The target was a DUF1127 domain-containing protein from an unclassified Mesorhizobium.

Target sequence: MLAIVREEQPAAPLRHERNPVMFDNLVSRARASMAKRRHYNRLIAEIENLSSRDLADLRADRSEMLYQIHKQIYG

Starting nanobody, numbered sequentially along the chain: QVQLVESGGGLVQAGGSLRLSCAASERTDYLYAMGWFRQAPGKEREFVAAIIMIDGRTDYADSVKGRFTISRDNNKNTISLQMNSLKPEDTAVYYCAASESVRGGRRAEHYDHWGQGTQVTVSS

This is the structural model for those sequences.
């Protein structure tokens, strides 16, 4: 019994009227979103590693710093 | 890598005002802090002001607090330093700086990117 192999391309742009500019814009926004997430995750990790002296030098509170990052991620 | 270019320096009489600008070569949304440092002849570079890019919080050296204001413009690739009530002691080369690190505060060693500087001279 042969298995039926369904090899479908992911849906290409569904209409020939779509222009390449719209596709490039979607890819560009996805890459920007992933880069922004990586940036915020790096900042969170750095904030969690700050010593008490670091926080005093910055005149900062760890919870407030993390809150501001969270606010940028989730709005 | 981001490149920083300062402008707006010059000669001004005591009591006068100047506005410095710092343009970044690319978007600054990955930077944590941007700021201004200054260096007078024979002195070490000193902190002037900084702004945290994600929330806009500012910090100032005591010697300039109340007289200087750091800000970002609407397109966020430029920061400015409005300098009012200038004194001869404010005479220095002013440097724009940026840091990707959350440690980018008052210490110059935590800033990774530097402009070439702009001269501010305040005559009596």
């Amino acid at each position: 019994m042969l298995a039926i192999v369904r090899e479908e391309q992911p849906a290409a742009p569904l209409r020939h009227e779509r222009n390449p500019v719209m596709f490039d814009n979607l890819v560009s926004r996805a890459r920007a979103s992933m880069a922004k997430r990586r940036h915020y995750n790096r900042l969170i990790a750095e904030i969690e590693n700050l010593s008490s002296r670091d926080l005093a030098d910055l005149r900062a509170d760890r919870s407030e710093m993390l809150y501001q990052i969270h606010k940028q991620i989730y709005g | 890598q981001v490149q920083l270019v300062e402008s707006g320096g010059g000669l001004v009489q005591a009591g006068g005002s100047l506005r410095l600008s710092c343009a970044a070569s690319e978007r600054t949304d990955y930077l944590y802090a941007m700021g201004w440092f200054r260096q007078a002849p024979g002195k070490e570079r000193e902190f002037v002001a900084a702004i945290i890019m994600i929330d806009g919080r500012t910090d100032y050296a005591d010697s300039v607090k109340g007289r200087f204001t750091i800000s970002r413009d609407n397109n966020k690739n430029t920061i400015s330093l409005q300098m009012n009530s200038l004194k001869p002691e404010d005479t220095a080369v002013y440097y724009c700086a940026a840091s990707e690190s959350v440690r980018g505060g008052r210490r110059a060693e935590h800033y990774d990117h530097w402009g070439q500087g702009t001269q501010v001279t305040v005559s009596s």

All structures and binding outcomes described here were predicted by computation rather than measured.

## Mutant 1

With Ile54Ser, Arg57Lys and Arg107Lys, the nanobody underperformed its template, the starting design, in silico. In CDR2, Ser54 kept the backbone hydrogen bond to target Gln72 and lay against that residue, but lost isoleucine's packing on target Gln68 and Ile69. In CDR3, Lys107 preserved the salt bridge to target Asp57. Binder Asp55 and Val102 also parted from target Gln68 and Leu43, respectively, so reduced packing was a plausible cause.

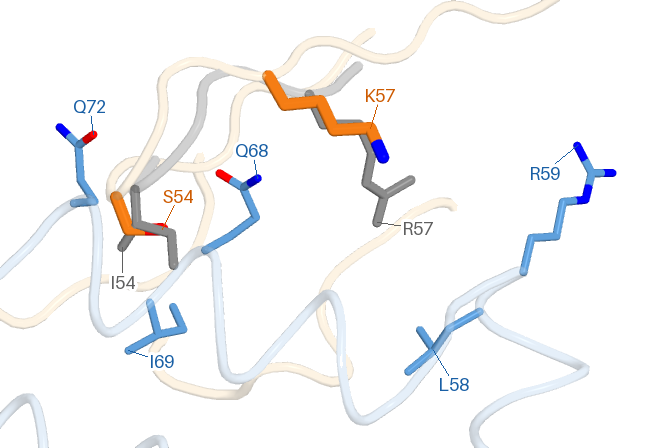
Ile54Ser and Arg57Lys, with old side chains gray, new ones orange, and target residues including Gln68, Ile69 and Gln72 blue. Here and below, any dashes link polar atoms that lie close in one sampled model; the text follows the consensus of the predictions, so the two can differ.

## Mutant 2

The combination of Asp55Thr, Glu100Leu and Arg107His underperformed severely in silico. Thr55 still rested on target Gln68, but Leu100 lost the backbone hydrogen bond to target Arg42, and His107 replaced the salt bridge to target Asp57 with a hydrogen bond. Hydrogen bonds from binder Ile54 to target Gln72 and binder Ser101 to target Glu46 also disappeared. New polar contacts with target Arg59 apparently did not compensate.

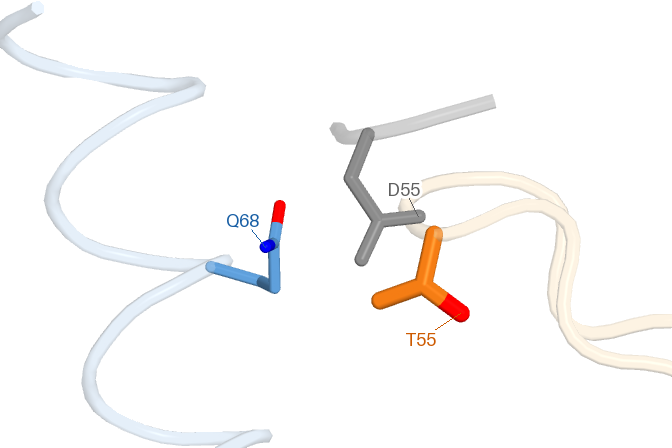
Asp55Thr with target Gln68.

## Mutant 3

Tyr30Phe, Ile54Met, Asp55Ala and Ser101Tyr gave a mutant that greatly underperformed in silico. In the template, the small hydroxyl side chain of Ser101 bonded to target Glu46. Tyrosine might have been too long to do so, but no reliable pose emerged to test this.

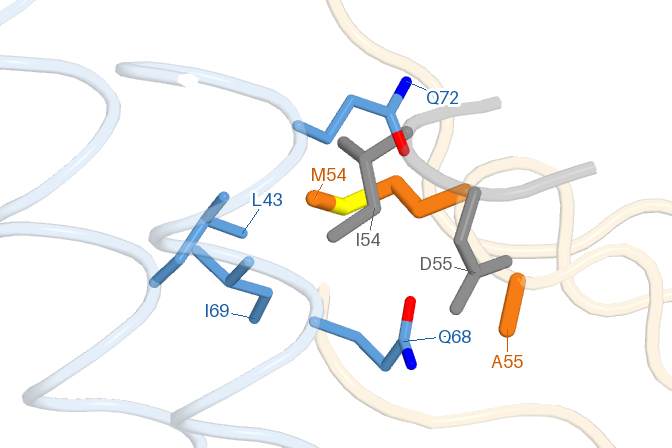
Ile54Met and Asp55Ala with target Leu43, Gln68, Ile69 and Gln72.

## Mutant 4

Carrying Tyr32Arg, Ile54Leu, Arg57Tyr and Ser101Asn, this mutant underperformed by a wide margin in silico, and its placement was uncertain. Binder Tyr32 in CDR1 had packed against target Leu43, a nonpolar partner probably less suited to a charged arginine.

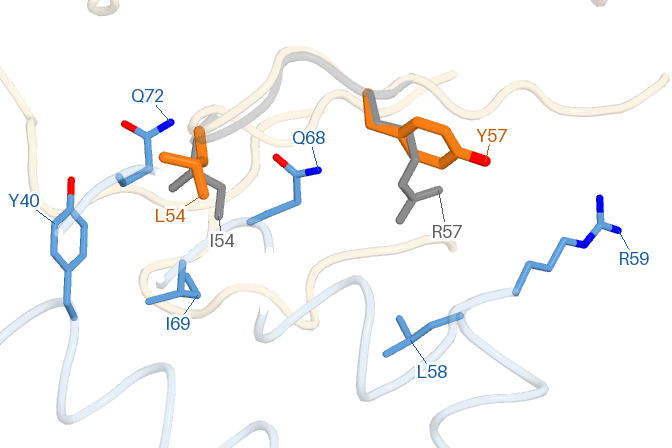
Ile54Leu and Arg57Tyr, laid onto the template's pose, with target Arg59, Gln68, Ile69 and Gln72.

## Mutant 5

Tyr30His, Leu31Gln, Tyr32Asn and Val102Tyr led to severe underperformance in silico, with no dependable pose. The template's Val102 had nestled among target Leu43, Glu46, Ile47, Leu50 and Met65. This largely hydrophobic patch may have lacked room for tyrosine, although the CDR1 substitutions could equally have contributed.

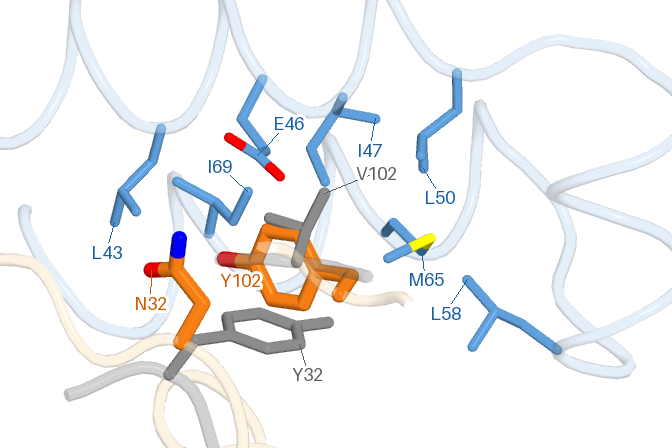
Val102Tyr and Tyr32Asn with target Leu43, Ile47, Leu50 and Met65.

## Mutant 6

The conservative set Tyr30Phe, Leu31Ile, Glu100Asp and Ser101Thr underperformed in silico. Phe30 spread its packing from target His39 to include Lys36 and Ile73, but lost the backbone hydrogen bond to His39. Asp100 no longer bonded to target Arg42, and Thr101 merely leaned on target Glu46. The added packing seemed a poor exchange for these hydrogen bonds.

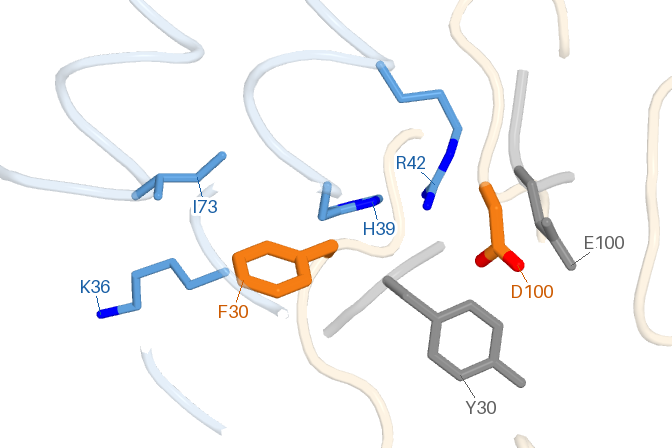
Tyr30Phe and Glu100Asp with target Lys36, His39, Arg42 and Ile73.

## Mutant 7

After Leu31Arg, Tyr32Thr and Arg107Trp, the nanobody underperformed in silico. Thr32 maintained contact with target Leu43, whereas binder Val102 lost it, and neutral Trp107 gave up the salt bridge to target Asp57. These losses may have outweighed a new hydrogen bond from binder Arg57 to the backbone of target Leu58.

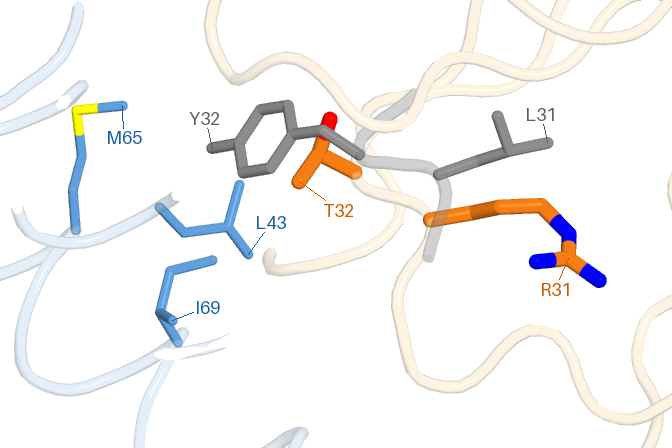
Tyr32Thr and Leu31Arg with target Leu43, Met65 and Ile69.

## Mutant 8

Together, Asp29His, Tyr30Leu, Arg103Ile and Gly105Ser underperformed heavily in silico, and the complex could not be modelled with confidence. The template's Arg103 had both packed against target Leu50 and formed a salt bridge with target Asp54. Isoleucine could offer nonpolar surface but no charge, a possible part of the explanation.

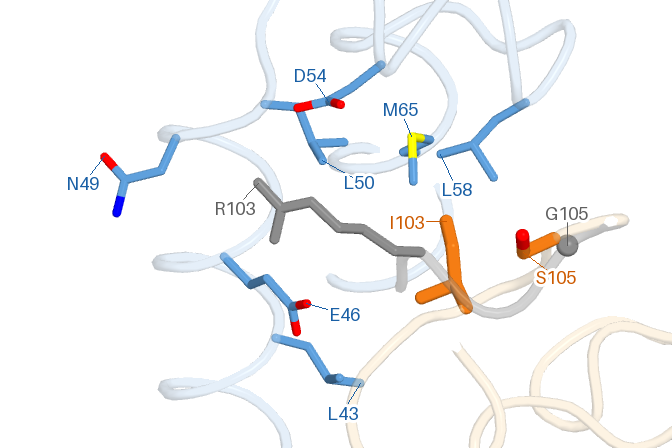
Arg103Ile and Gly105Ser, laid onto the template's pose, with target Leu50, Asp54 and Leu58.

## Mutant 9

Met53Phe, Ile54Ser and Arg57Lys left the nanobody roughly level with the template in silico. Ser54 held onto target Gln68 but lost the contacts with Ile69 and Gln72, and Phe53 only grazed the latter. Binder Val102 left target Leu43, while binder Tyr32 picked up target Ile69, perhaps offsetting the losses. The template was retained.

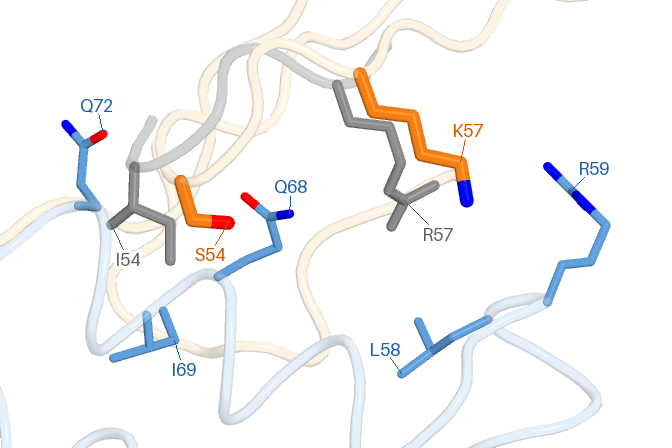
Ile54Ser and Arg57Lys with target Arg59, Gln68, Ile69 and Gln72.

## Mutant 10

A mutant bearing Tyr30Trp, Tyr32Ser and Ser101Tyr greatly underperformed in silico. The original side chains had met target His39, Leu43 and Glu46, respectively. Changing the size of all three may have spoiled the fit, but the new pose was too uncertain to interpret.

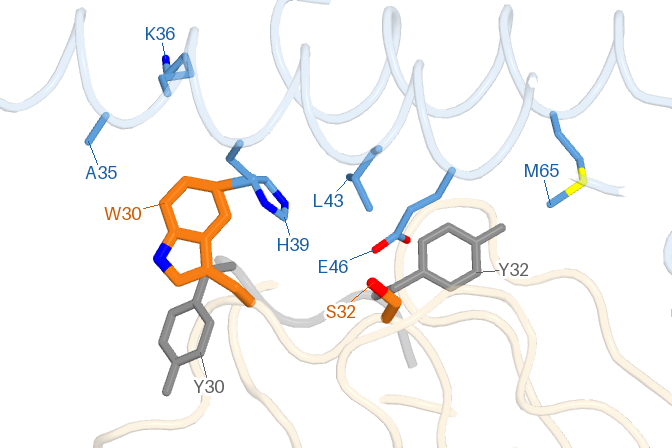
Tyr30Trp and Tyr32Ser with target His39, Leu43 and Glu46.

## Mutant 11

Tyr30Trp, Ile54Gln, Arg57Gly and Glu100Arg produced severe underperformance in silico. Binder Glu100 had made a backbone hydrogen bond with target Arg42, so the charge reversal could have brought two arginines together. Without a trustworthy pose, this remained conjecture.

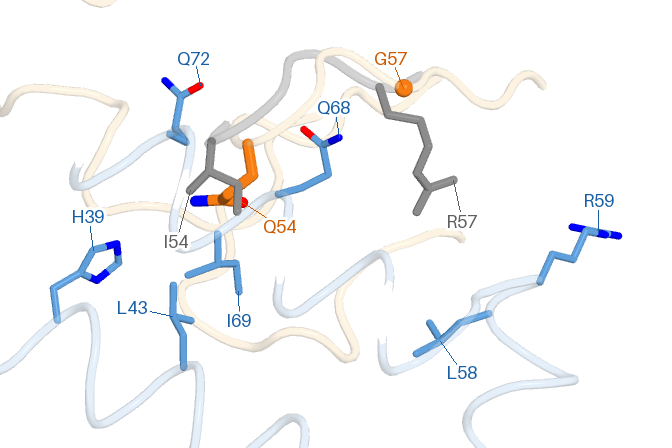
Ile54Gln and Arg57Gly with target Arg59, Gln68, Ile69 and Gln72.

## Mutant 12

With Tyr30Ser, Val102Trp, Arg103Leu and Arg107Lys, the design underperformed drastically in silico and had no well-defined placement. Tryptophan may have crowded the site that valine occupied beside target Ile47 and Leu50, and leucine could not reproduce arginine's salt bridge to target Asp54.

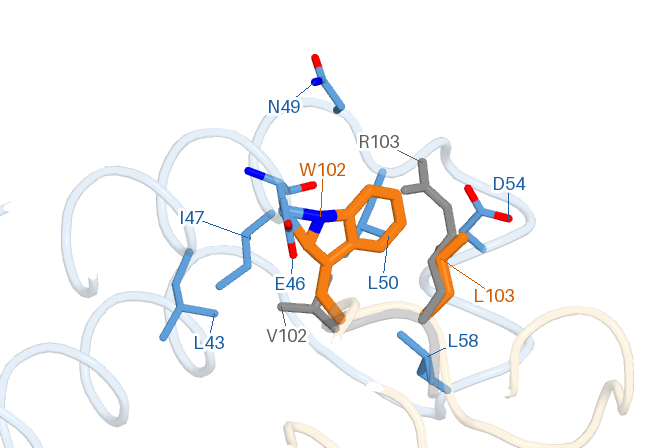
Val102Trp and Arg103Leu with target Ile47, Leu50 and Asp54.

## Mutant 13

The set Leu31Asn, Tyr32Lys, Ser101Ile and Arg107Gln underperformed by a large margin in silico. It removed the hydroxyl that had bonded to target Glu46, the charge paired with target Asp57 and the ring against target Leu43. Any of these could have mattered, and the new contacts could not be assigned.

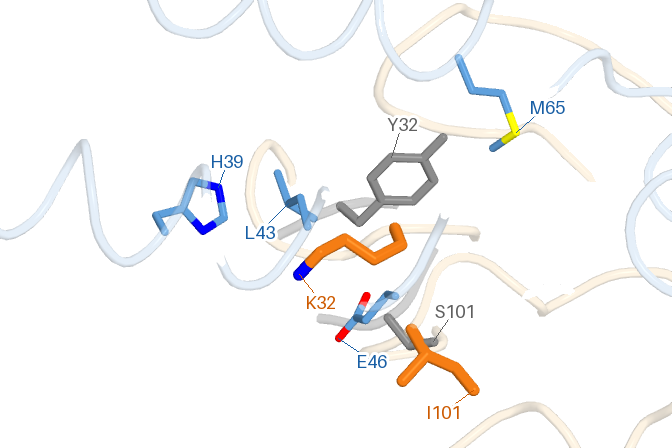
Ser101Ile and Tyr32Lys with target His39, Leu43, Glu46 and Met65.

## Mutant 14

Combining Met53Phe, Arg57Lys and Gly104Ala gave a mutant that outperformed the template in silico and replaced it. None of the original residues had touched the target consistently. Phe53 still did not, while Lys57 and Ala104 only brushed target Glu64 and Leu58, respectively. Binder Ile54 gained packing against target Tyr40, suggesting an indirect effect on loop shape, but the contacts did not clearly explain the improvement.

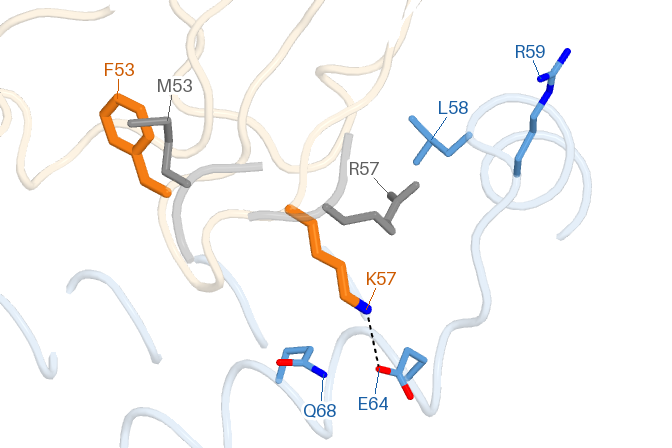
Arg57Lys and Met53Phe with target Leu58, Arg59, Glu64 and Gln68.

## Mutant 15

On the new template, Ile54Tyr, Ser101Asn and Gly105Val underperformed heavily in silico, yielding no credible pose. Binder Ile54 had lain among target Tyr40, Leu43, Gln68, Ile69 and Gln72, and binder Gly105 had skimmed target Leu58. Every substitution added bulk, making crowding a possible cause.

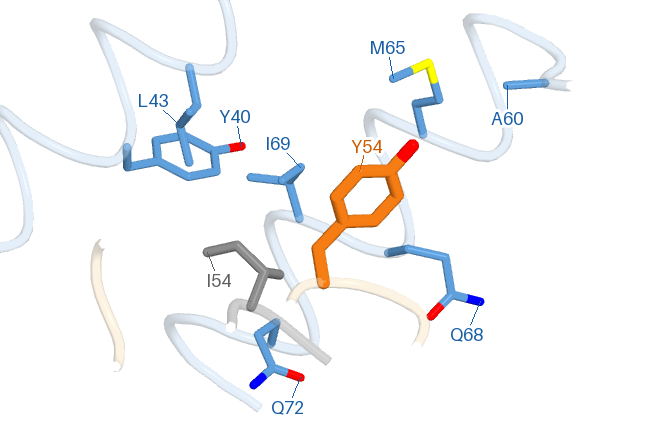
Ile54Tyr with target Tyr40, Leu43, Gln68, Ile69 and Gln72.

## Mutant 16

Asp29Ser, Ile54Ser, Gly56Asp and Asp112Ala together outperformed the template in silico, and all were carried forward. Ser54 packed only against target Gln68 and Gln72, and the backbone hydrogen bond to Gln72 passed to binder Phe53. Binder Tyr30 and Tyr32 gained packing on target His39 and Ile69, respectively, while binder Tyr32 and Val102 left target Leu43. The other substituted positions made little or no contact before or after. The smaller serine may have let the loops resettle, but it had also appeared in mutants 1 and 9, so any benefit apparently depended on context.

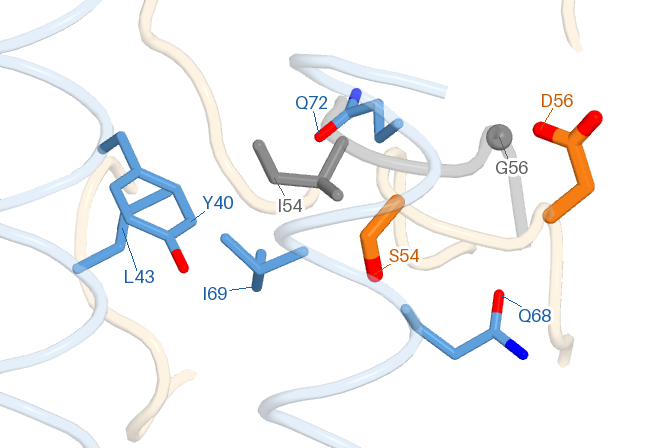
Ile54Ser and Gly56Asp with target Tyr40, Leu43, Gln68, Ile69 and Gln72.

## Mutant 17

Adding Tyr30Leu, Ser54Asn, Val102Ile and Gly105Arg made the nanobody greatly underperform its updated template in silico. Isoleucine may have overfilled valine's site by target Ile47, Leu50 and Met65, and Arg105 added positive charge next to binder Arg106, already close to target Arg59. The pose was too doubtful to confirm either idea.

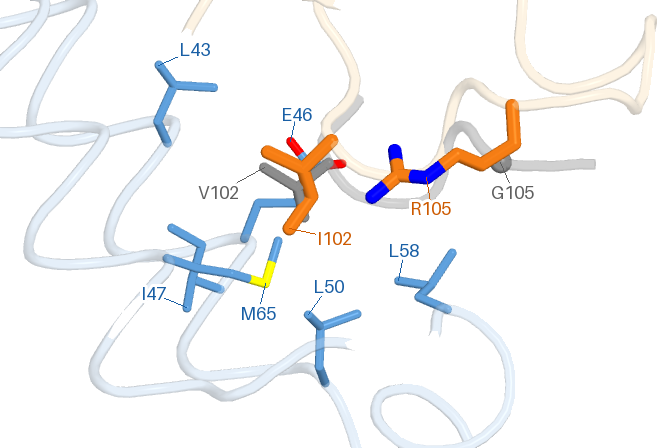
Val102Ile and Gly105Arg with target Ile47, Leu50, Leu58 and Met65.

## What the predictions favored

Mutant 16 was the best design and far outperformed the starting nanobody in silico, with moderate confidence in its modelled interface. It carried Asp29Ser, Met53Phe, Ile54Ser, Gly56Asp, Arg57Lys, Gly104Ala and Asp112Ala.

Final sequence: QVQLVESGGGLVQAGGSLRLSCAASERTSYLYAMGWFRQAPGKEREFVAAIIFSDDKTDYADSVKGRFTISRDNNKNTISLQMNSLKPEDTAVYYCAASESVRAGRRAEHYAHWGQGTQVTVSS

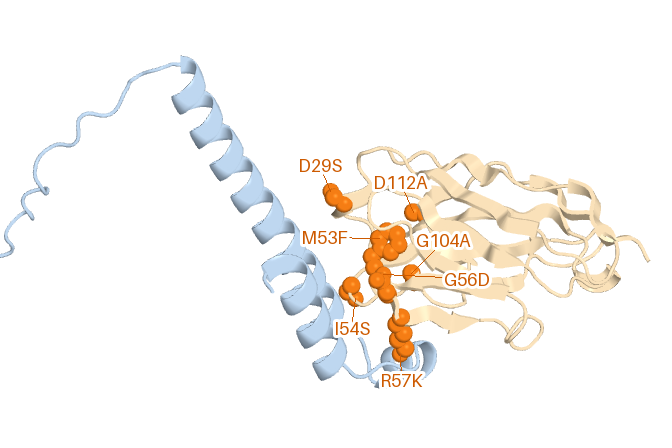
The final complex, with the target pale blue, the binder pale orange and side chains differing from the start as orange spheres.

Because substitutions always came in groups, preferences at individual positions remained inferences. In CDR3, the predictions favored a small hydrogen-bonding Ser101 for target Glu46, a compact hydrophobic Val102 for target Ile47, Leu50 and Met65, and a long, positive Arg103 for target Leu50 and Asp54. In CDR1, they favored aromatic Tyr30 and Tyr32 against target His39 and Ile69. CDR2 met target Gln68 and Gln72 through the Phe53 backbone and the short polar residues Ser54 and Asp55.

The starting contacts with target Arg42 and Asp57 were absent from the best design and appeared dispensable. The predictions disfavored every combination that enlarged binder Ser101 or Val102, removed the charge of binder Arg103, or replaced either CDR1 tyrosine.